Mutating an antibody Fv against a DUF4031 domain-containing protein

The target was a DUF4031 domain-containing protein, with the sequence: MTVYIDPPTWPGHGRMWSHLVSDVSFEELHAFAARIGCPPRAFERDHYDVPEAHYADAVRAGAKEVGSKEIVRRITAAGLRRPKGRPAPSLPASTAPSASV

The starting antibody had these heavy (HC) and light (LC) variable domains, each numbered sequentially: VH: EVQLQESGPSLVKPSQTLSLTCSVTGDSISSNGWSWIRKFPGNKLEYMGYINENGLTIYHPSLKSRISITRDTSKNQHYLQLSSVTTEDTATYYCANNKLDYWGEGTLVTVSA VL: DIVLTQSPATLSVTPGDSVSLSCRASQSVSNSLHWYQQKSHESPRLLIKYASERASGIPSRFSGSGSGTDFTLSINSVETEDFGMYFCQQDFTYPVTFGGGTKLEIK

Co-folded model of the target and the binder:
């Protein structure tokens, strides 16, 4: 319910792509992406690029189909949006007050 | 420019744990994901697994019971541990970024009694 | 796991020859097929990504083609620095896998 995907209408590398996001955490997003076989090179700042051929796999695994505008709204509201040129979201590291790996 | 360098022992005895370090310069390891790859004698390459910029790890299914990839962002290093090694784990070990366009120099690890 | 089969295993040529190296996947990898060069005592070097896109700094004599299950790396007019191993790699379906390699050697 917290992982979202938009229709595979974005061209790139000679094929069409969707964006896969979480509105909860990057940990959830990475775990979901691994479950459906997304390669690590497909992660771009705040989303995974999912090729059209894998769109059905993502939906079957539980990603909610939404429009591209809702993708942006959801990750922005969750504080997970990382526009081009923004620092990486990995603050704080394991030395921070919160528990992390 | 990003540079990666593997380090660790070149000889490990069977049943021990192989431990390697990848040191990264020219970029922060918390800004990227990092992979480990090994090349066996005979030129067979195996993708072992990766750690992403959030610390999540994904391992090759055949290695999942023996492999651990970790990192220390304060030292800008990530690490490979492979437990219960056999002579079949003899290989040159590489670290790389997740896009596989920056590779370390590789380090040969021989597993021998 | 997706098996990538490279052929021939060894290709002996004279500098100036043009060659084609084959990579066949056991099931479709769409165009998520990448090519690497590895010279003796060096690390792998990315040549081609997504079947046909040259990586930064790669000479135009290298080109790639194919999609689905059949892929080709072409080297137009082989130069002496081109001898070495060539590997294909897919990341369409986890786990990431590599081909067995083609050795390009001087005749």
């Amino acid at each position: 319910m917290t992982v979202y995907i938009d229709p595979p209408t974005w061209p790139g590398h000679g094929r069409m792509w969707s964006h896969l996001v979480s509105d909860v955490s990057f940990e959830e997003l990475h775990a979901f992406a691994a479950r459906i076989g997304c390669p690590p090179r497909a992660f771009e700042r705040d989303h995974y690029d999912v090729p059209e051929a894998h769109y059905a796999d993502a939906v079957r695994a539980g990603a909610k189909e939404v429009g591209s505008k809702e993708i942006v709204r959801r990750i922005t509201a969750a504080g997970l949006r990382r526009p081009k040129g923004r620092p990486a979201p990995s603050l704080p590291a394991s030395t921070a007050p919160s528990a992390s790996v | 420019e990003v540079q990666l360098q593997e380090s660790g022992p070149s000889l490990v005895k069977p049943s021990q744990t192989l431990s390697l370090t990848c040191s990264v310069t020219g970029d922060s390891i918390s800004s990227n994901g990092w992979s480990w790859i090994r090349k066996f004698p005979g030129n067979k390459l195996e993708y072992m697994g990766y750690i992403n910029e959030n610390g999540l790890t994904i391992y090759h299914p055949s290695l999942k019971s023996r492999i651990s990839i970790t990192r220390d962002t304060s030292k800008n290093q990530h690490y490979l541990q492979l437990s219960s090694v056999t002579t079949e784990d003899t290989a040159t070990y590489y670290c790389a970024n997740n896009k596989l366009d920056y590779w370390g120099e590789g380090t040969l690890v021989t597993v021998s009694a | 796991d997706i098996v990538l089969t490279q052929s021939p295993a060894t290709l002996s040529v004279t500098p100036g020859d043009s060659v084609s190296l084959s990579c066949r996947a056991s099931q479709s990898v769409s165009n998520s097929l990448h090519w690497y060069q590895q010279k003796s005592h060096e690390s792998p070097r990315l040549l081609i990504k997504y079947a046909s896109e040259r990586a930064s700094g790669i000479p135009s004599r290298f080109s790639g083609s194919g999609s689905g299950t059949d892929f080709t790396l072409s080297i137009n007019s082989v130069e002496t620095e081109d001898f070495g191993m060539y590997f294909c790699q897919q990341d369409f379906t986890y786990p990431v896998t590599f081909g067995g390699g083609t050795k390009l050697e001087i005749k």

All structures and changes in binding described here were computed, and none was measured.

Mutant 1. The combination of HC Y50D, HC L56K, LC N31L and LC H34A was predicted to be strongly deleterious. In the starting design, HC Tyr50 lay against target Pro40, HC Leu56 against target His30 and LC His34 against target Arg41, while LC Asn31 hydrogen-bonded to target Arg15 and the His13 backbone. The mutant could not be placed reliably on the target, and no single mutation could be blamed. The starting antibody remained the working design.

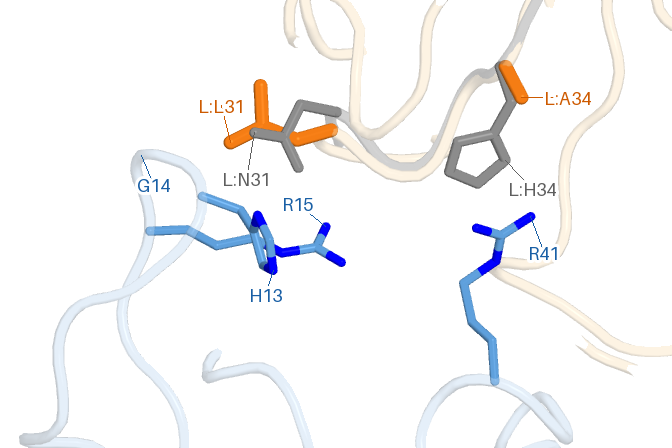
LC N31L and H34A, laid onto the earlier pose near target His13, Arg15 and Arg41, with old side chains gray, new ones orange and target residues blue. Throughout, dashed lines are the polar contacts of just the one model drawn; some don't hold up in repeat predictions, and the text doesn't count them.

Mutant 2. With HC Y50V and LC S32F, F92W and Y94K, predicted binding was greatly reduced. Besides the Pro40 contact of HC Tyr50, this set altered LC Ser32, which hydrogen-bonded to target Arg15, and CDR-L3 residues Phe92 and Tyr94, which covered target Ala53, His54 and Gly37. Larger rings may have crowded the interface, but there was no dependable model of the complex to confirm this. The set was discarded.

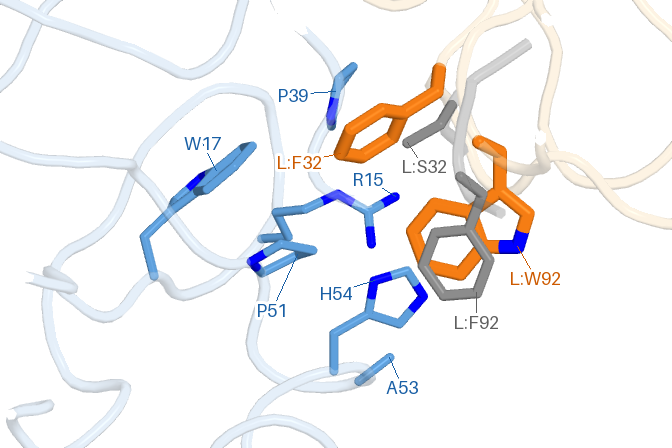
LC F92W and S32F beside target Arg15, Trp17, Ala53 and His54.

Mutant 3. HC N54G was predicted to be neutral. Asn54, in CDR-H2, had touched and hydrogen-bonded to target His30, whereas glycine only grazed target Leu91. The antibody shifted, LC Tyr50 reached target Arg15, and LC Phe92 lost its backbone hydrogen bond to target His54. The asparagine side chain thus seemed dispensable, although the mutation was not kept.

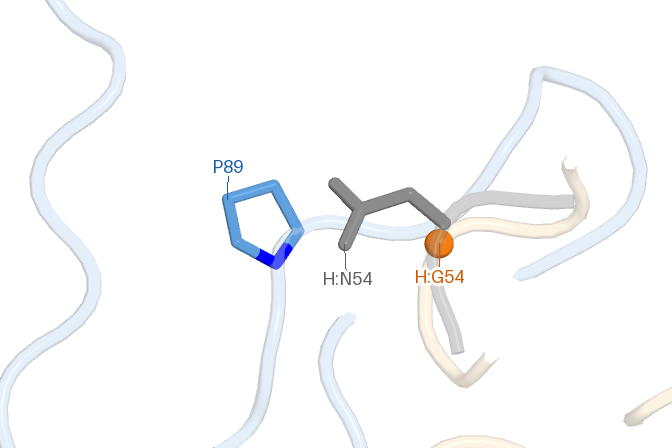
HC N54G near target Pro89, with the old binder laid onto the new pose.

Mutant 4. After LC T93L, predicted binding was essentially unchanged. Thr93, in CDR-L3, had made no persistent contact. Leucine reached target Gly37, and the neighbouring LC Tyr94 gained a main-chain hydrogen bond with that glycine. These additions brought no clear advantage, so threonine stayed.

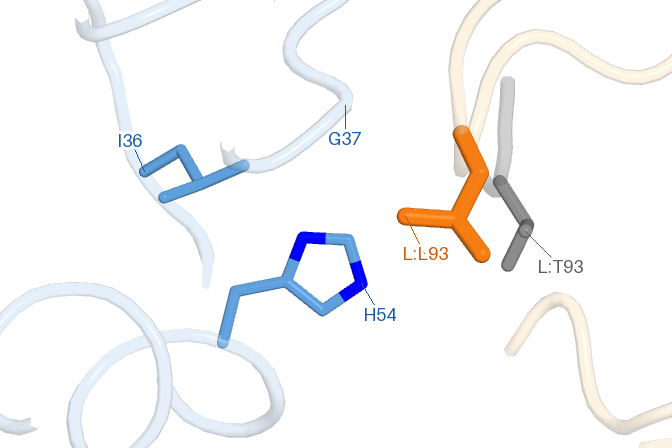
LC T93L with target Ile36, Gly37 and His54.

Mutant 5. LC S30D was expected to enhance affinity. Ser30, in CDR-L1, had hydrogen-bonded to target Arg15, and aspartate both lay against that arginine and formed a salt bridge with it. A carboxylate can accept hydrogen bonds from a guanidinium group while also complementing its charge, which probably explained the gain. This mutant became the working design.

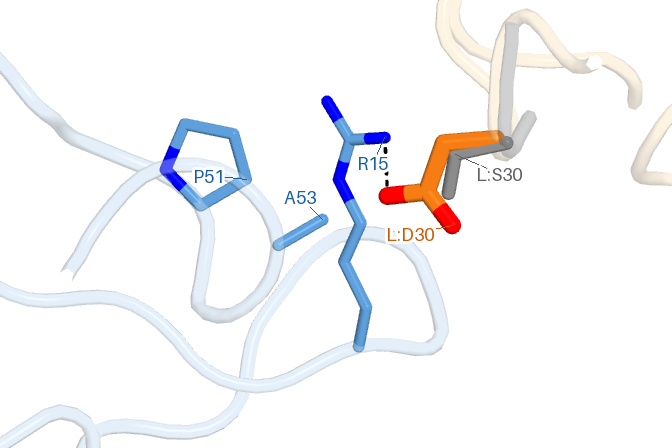
LC S30D with target Arg15, Pro51 and Ala53.

Mutant 6. Predicted affinity was lower with LC S32D. Here too, a CDR-L1 serine exchanged its hydrogen bond to target Arg15 for a salt bridge. The antibody moved, and the HC gained hydrogen bonds to target His30 and the backbones of Pro40 and Arg41. These contacts did not explain the loss, although repulsion from LC Asp30 or the cost of burying a charge might have contributed in this setting. Ser32 was retained.

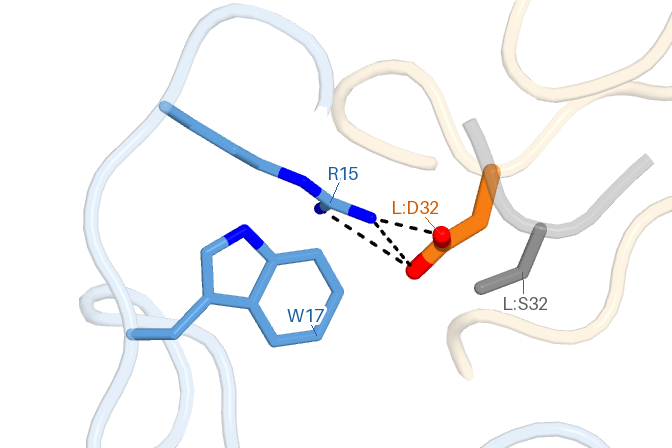
LC S32D beside target Arg15 and Trp17.

Mutant 7. LC E53N left predicted binding about the same. Like the glutamate it replaced in CDR-L2, asparagine touched and hydrogen-bonded to target His13, suggesting that this contact did not require a negative charge. HC Lys99 and LC Gln89 gained hydrogen bonds to target Arg41 without evident benefit. The mutation was not adopted.

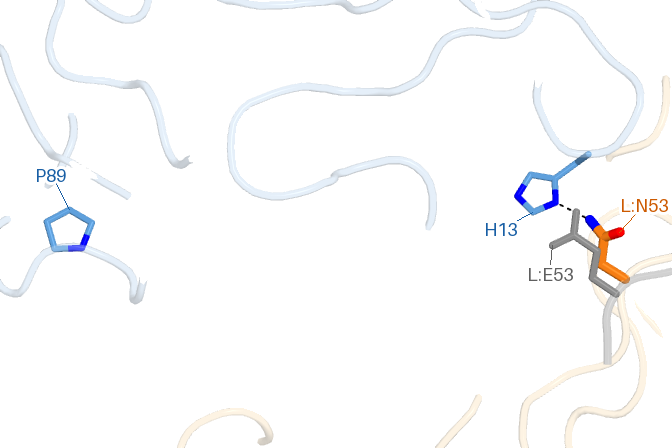
LC E53N with target His13 and Pro89.

Mutant 8. Together, HC E53T and LC S32D, D91Y and F92L were expected to reduce affinity sharply. HC Glu53 had rested against target Phe43, LC Ser32 had bonded to target Arg15, and LC Phe92 had covered target Ala53 and His54. LC Asp91 had formed a salt bridge with target Arg41, which tyrosine could not reproduce. That loss was a plausible cause, but it was not tested alone and the mutant's binding mode was uncertain. The set was rejected.

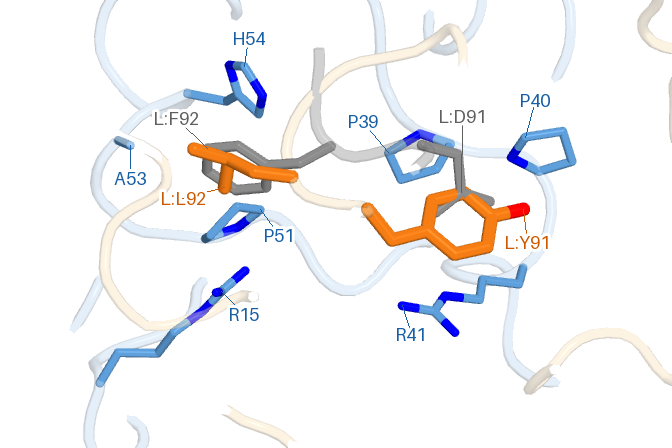
LC F92L and D91Y among target Pro39, Arg41, Ala53 and His54.

Mutant 9. LC Y50M was predicted to be strongly deleterious. In the working design, this CDR-L2 tyrosine lay against target His13, Trp17 and Arg41. Methionine kept the histidine and tryptophan contacts but lost the arginine, the antibody shifted, and LC Asn31 and Ser32 lost their hydrogen bonds to target Arg15. A flat, rigid ring probably suited these planar target groups and held CDR-L1 in position better than a flexible chain could. Tyrosine stayed.

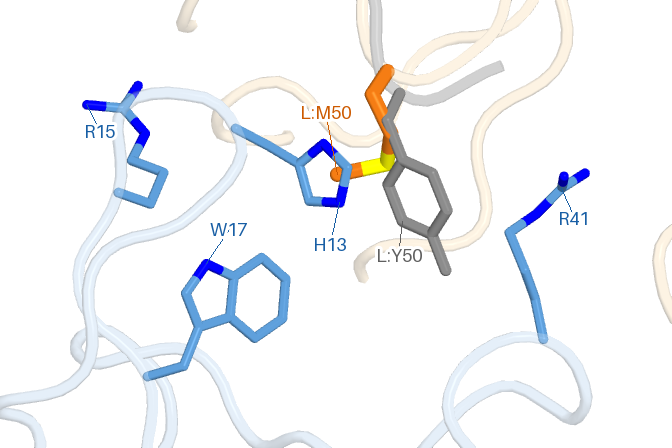
LC Y50M with target His13, Arg15, Trp17 and Arg41.

Mutant 10. For LC D30I, N31S, S32A and Y50S combined, predicted affinity was far lower. The set removed the carboxylate of LC Asp30 and the hydroxyl of LC Ser32, both partners of target Arg15, shortened LC Asn31, and deleted the ring facing target His13, Trp17 and Arg41. No trustworthy complex emerged, presumably because so much of one patch had been stripped away. The working design was unaltered.

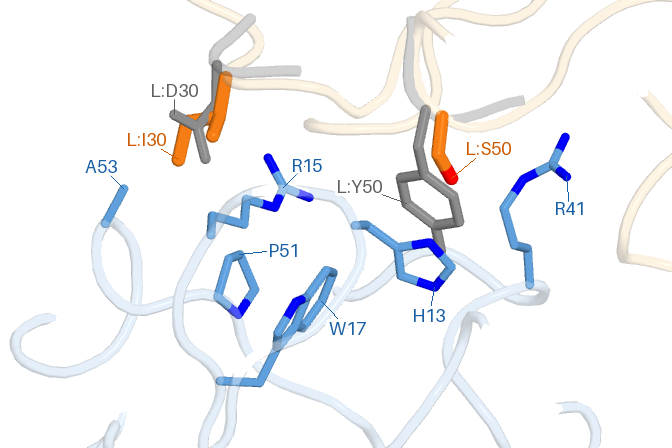
LC Y50S and D30I, laid onto the earlier pose near target His13, Arg15, Trp17 and Arg41.

Mutant 11. HC N98Y was predicted to be neutral. Both residues at this CDR-H3 position touched target Pro40. With tyrosine the antibody shifted, and target Arg15 hydrogen-bonded to LC Ser67 instead of LC Asn31 and Ser32, while HC Asn54 gained a bond to target His30. Gains and losses may have cancelled, and asparagine was kept.

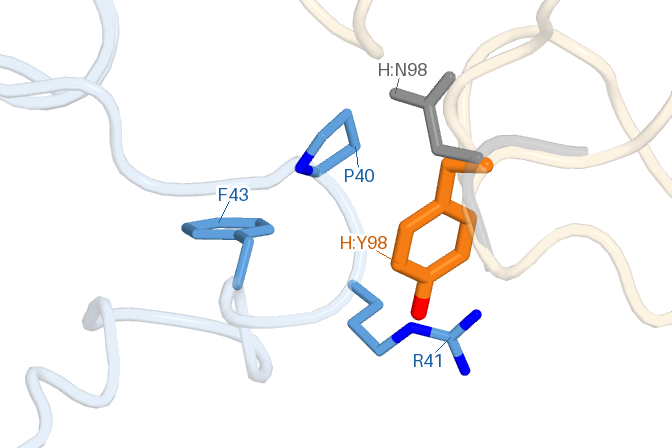
HC N98Y beside target Pro40, Arg41 and Phe43.

Mutant 12. Predicted binding was effectively unchanged by LC Y50F. Phenylalanine still met target His13 and Trp17, and touched Arg15 in place of Arg41. Set beside the methionine of mutant 9, which also lost the Arg41 contact, this suggested that the aromatic ring mattered and the hydroxyl added little. The working design kept tyrosine.

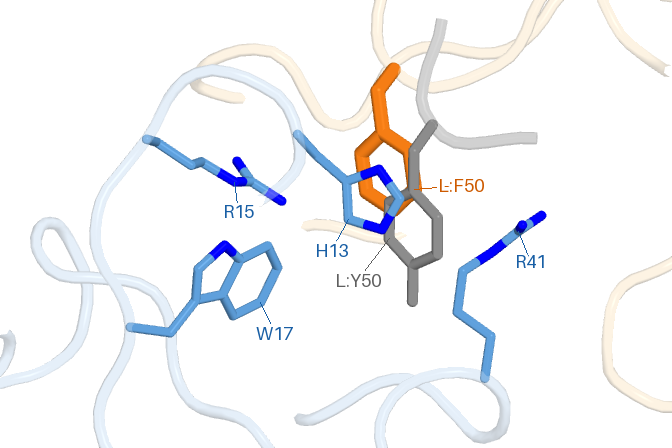
LC Y50F with target His13, Arg15, Trp17 and Arg41.

Mutant 13. HC K99R with LC Y50T, E53Y and Q89E was expected to reduce affinity greatly. HC Lys99, in CDR-H3, had contacted target Arg41 and formed a salt bridge with target Glu44. LC Glu53 had bonded to target His13, and LC Gln89 had only brushed target Arg41. Loss of the LC Tyr50 ring was a likely contributor, given mutant 9, but the complex was too uncertain to interpret and the other mutations could not be judged separately. None was carried forward.

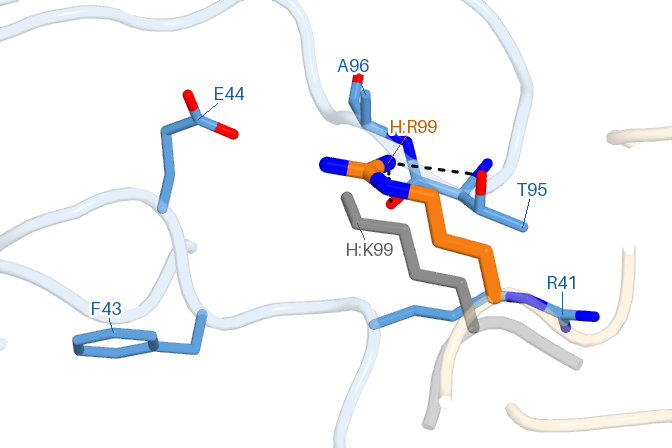
HC K99R near target Arg41, Phe43 and Glu44.

Mutant 14. When HC E53D, L56M and N98D were combined with LC D30N, predicted binding was much reduced. HC Asp53 kept target Phe43 and added a hydrogen bond to His30 and a salt bridge with Arg82. HC Met56 extended from target His30 to Ala31, and HC Asp98 still met target Pro40. LC Asn30, however, had a hydrogen bond in place of the salt bridge with target Arg15. That exchange, or a charge placed against nonpolar proline, may have been costly, but the contacts did not account for so large a decline. The mutant was dropped.

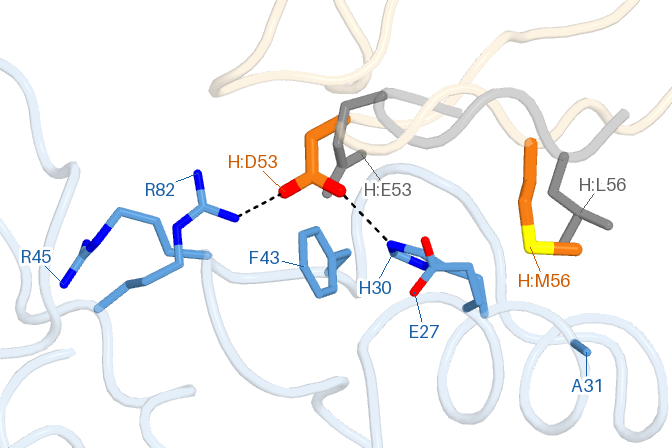
HC L56M and E53D with target His30, Ala31, Phe43 and Arg82.

Mutant 15. HC N54D was predicted to be beneficial. In the working design, Asn54 merely rested against target His30. With aspartate the antibody settled differently, and the new side chain touched target Phe26 and His30, hydrogen-bonded to His30 and formed a salt bridge with Arg82. Since glycine here had been neutral, the gain probably came from the new interactions of the carboxylate. The mutation joined LC S30D in the working design.

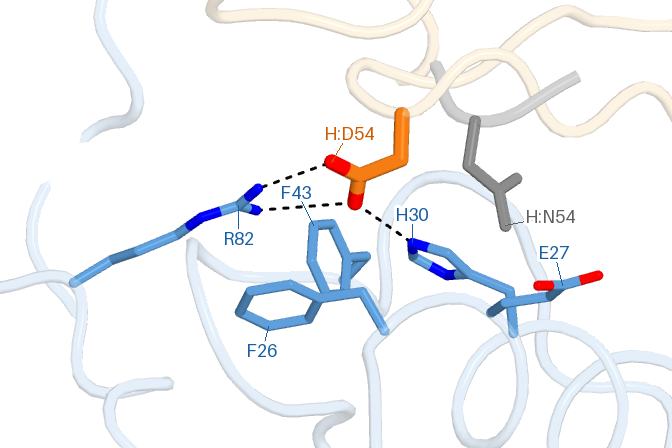
HC N54D among target Phe26, His30 and Arg82.

Mutant 16. Predicted affinity was higher with LC T93I. Isoleucine reached target Gly37, where threonine had made no lasting contact, and LC Tyr94 gained a contact with target Pro40. Leucine had also reached Gly37 but without benefit, so that contact alone was an insufficient explanation. The β-branched shape of isoleucine, or the mutations acquired in between, may have made the difference. It was added to the working design.

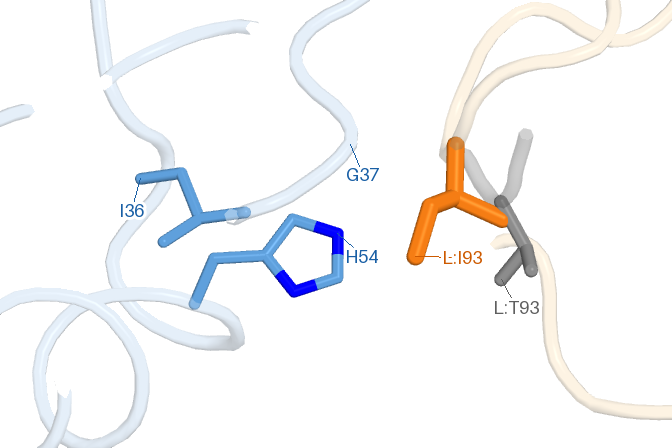
LC T93I with target Ile36, Gly37 and His54.

Mutant 17. With HC E53Q and LC N31S, S32D and P95S, predicted binding was improved. HC Gln53 stayed against target Phe43, and LC Ser95, like the proline, made no regular contact. LC Ser31 still touched target Arg15 but lacked the asparagine's hydrogen bonds, while LC Asp32 formed a salt bridge with that arginine. As the antibody shifted, LC His34 hydrogen-bonded to target Arg41, and LC Tyr94 met target Ile36 and bonded to the Arg35 backbone. LC Phe92 lost target His54, and LC Ile93 lost target Gly37. Because S32D alone had been unfavorable in mutant 6, the other changes apparently accommodated or outweighed it, though none could be credited individually. All four mutations were kept.

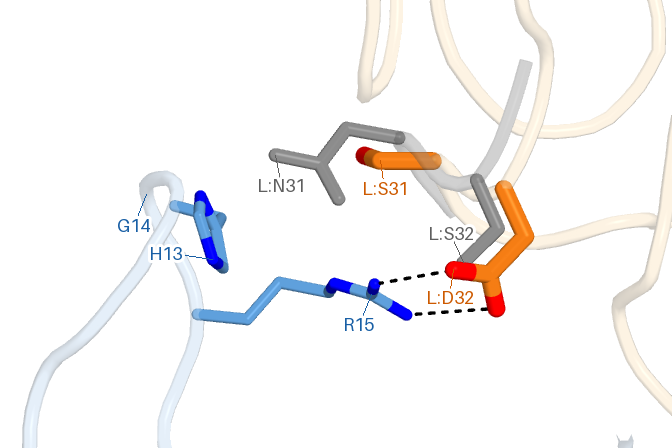
LC N31S and S32D beside target His13, Gly14 and Arg15.

Mutant 17 was the best design overall, with predicted affinity far higher than at the start and a confidently modelled interface. It carried HC E53Q and N54D, and LC S30D, N31S, S32D, T93I and P95S.

Its sequence was: VH: EVQLQESGPSLVKPSQTLSLTCSVTGDSISSNGWSWIRKFPGNKLEYMGYINQDGLTIYHPSLKSRISITRDTSKNQHYLQLSSVTTEDTATYYCANNKLDYWGEGTLVTVSA VL: DIVLTQSPATLSVTPGDSVSLSCRASQSVDSDLHWYQQKSHESPRLLIKYASERASGIPSRFSGSGSGTDFTLSINSVETEDFGMYFCQQDFIYSVTFGGGTKLEIK

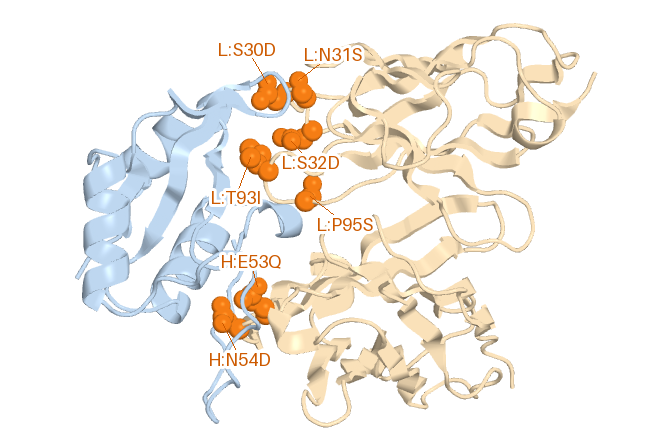
The whole final complex, with the target pale blue, the binder pale orange and side chains that differ from the start as orange spheres.

The predictions favored acidic side chains facing the target's arginines. The clearest cases were LC Asp30 at Arg15 and HC Asp54 at Arg82, each supported by a single mutation. They also favored an aromatic ring, tyrosine or phenylalanine, at LC position 50 against target His13 and Trp17, and isoleucine at LC position 93. The final interface further paired LC Asp91 with target Arg41 and HC Lys99 with target Glu44, and placed HC Tyr50 on target Pro40, HC Asn52 and Leu56 on target His30, and LC Tyr94 along target Arg35 to Gly37, although none of these was tested alone. Asparagine was tolerated at LC position 53, as was tyrosine at HC position 98.

The predictions disfavored removing the LC Tyr50 ring, and most sets that replaced several contacting residues at once. They also argued against assuming that every salt bridge helps: a further aspartate facing target Arg15, at LC position 32, was unfavorable alone and appeared in an improved design only alongside other mutations.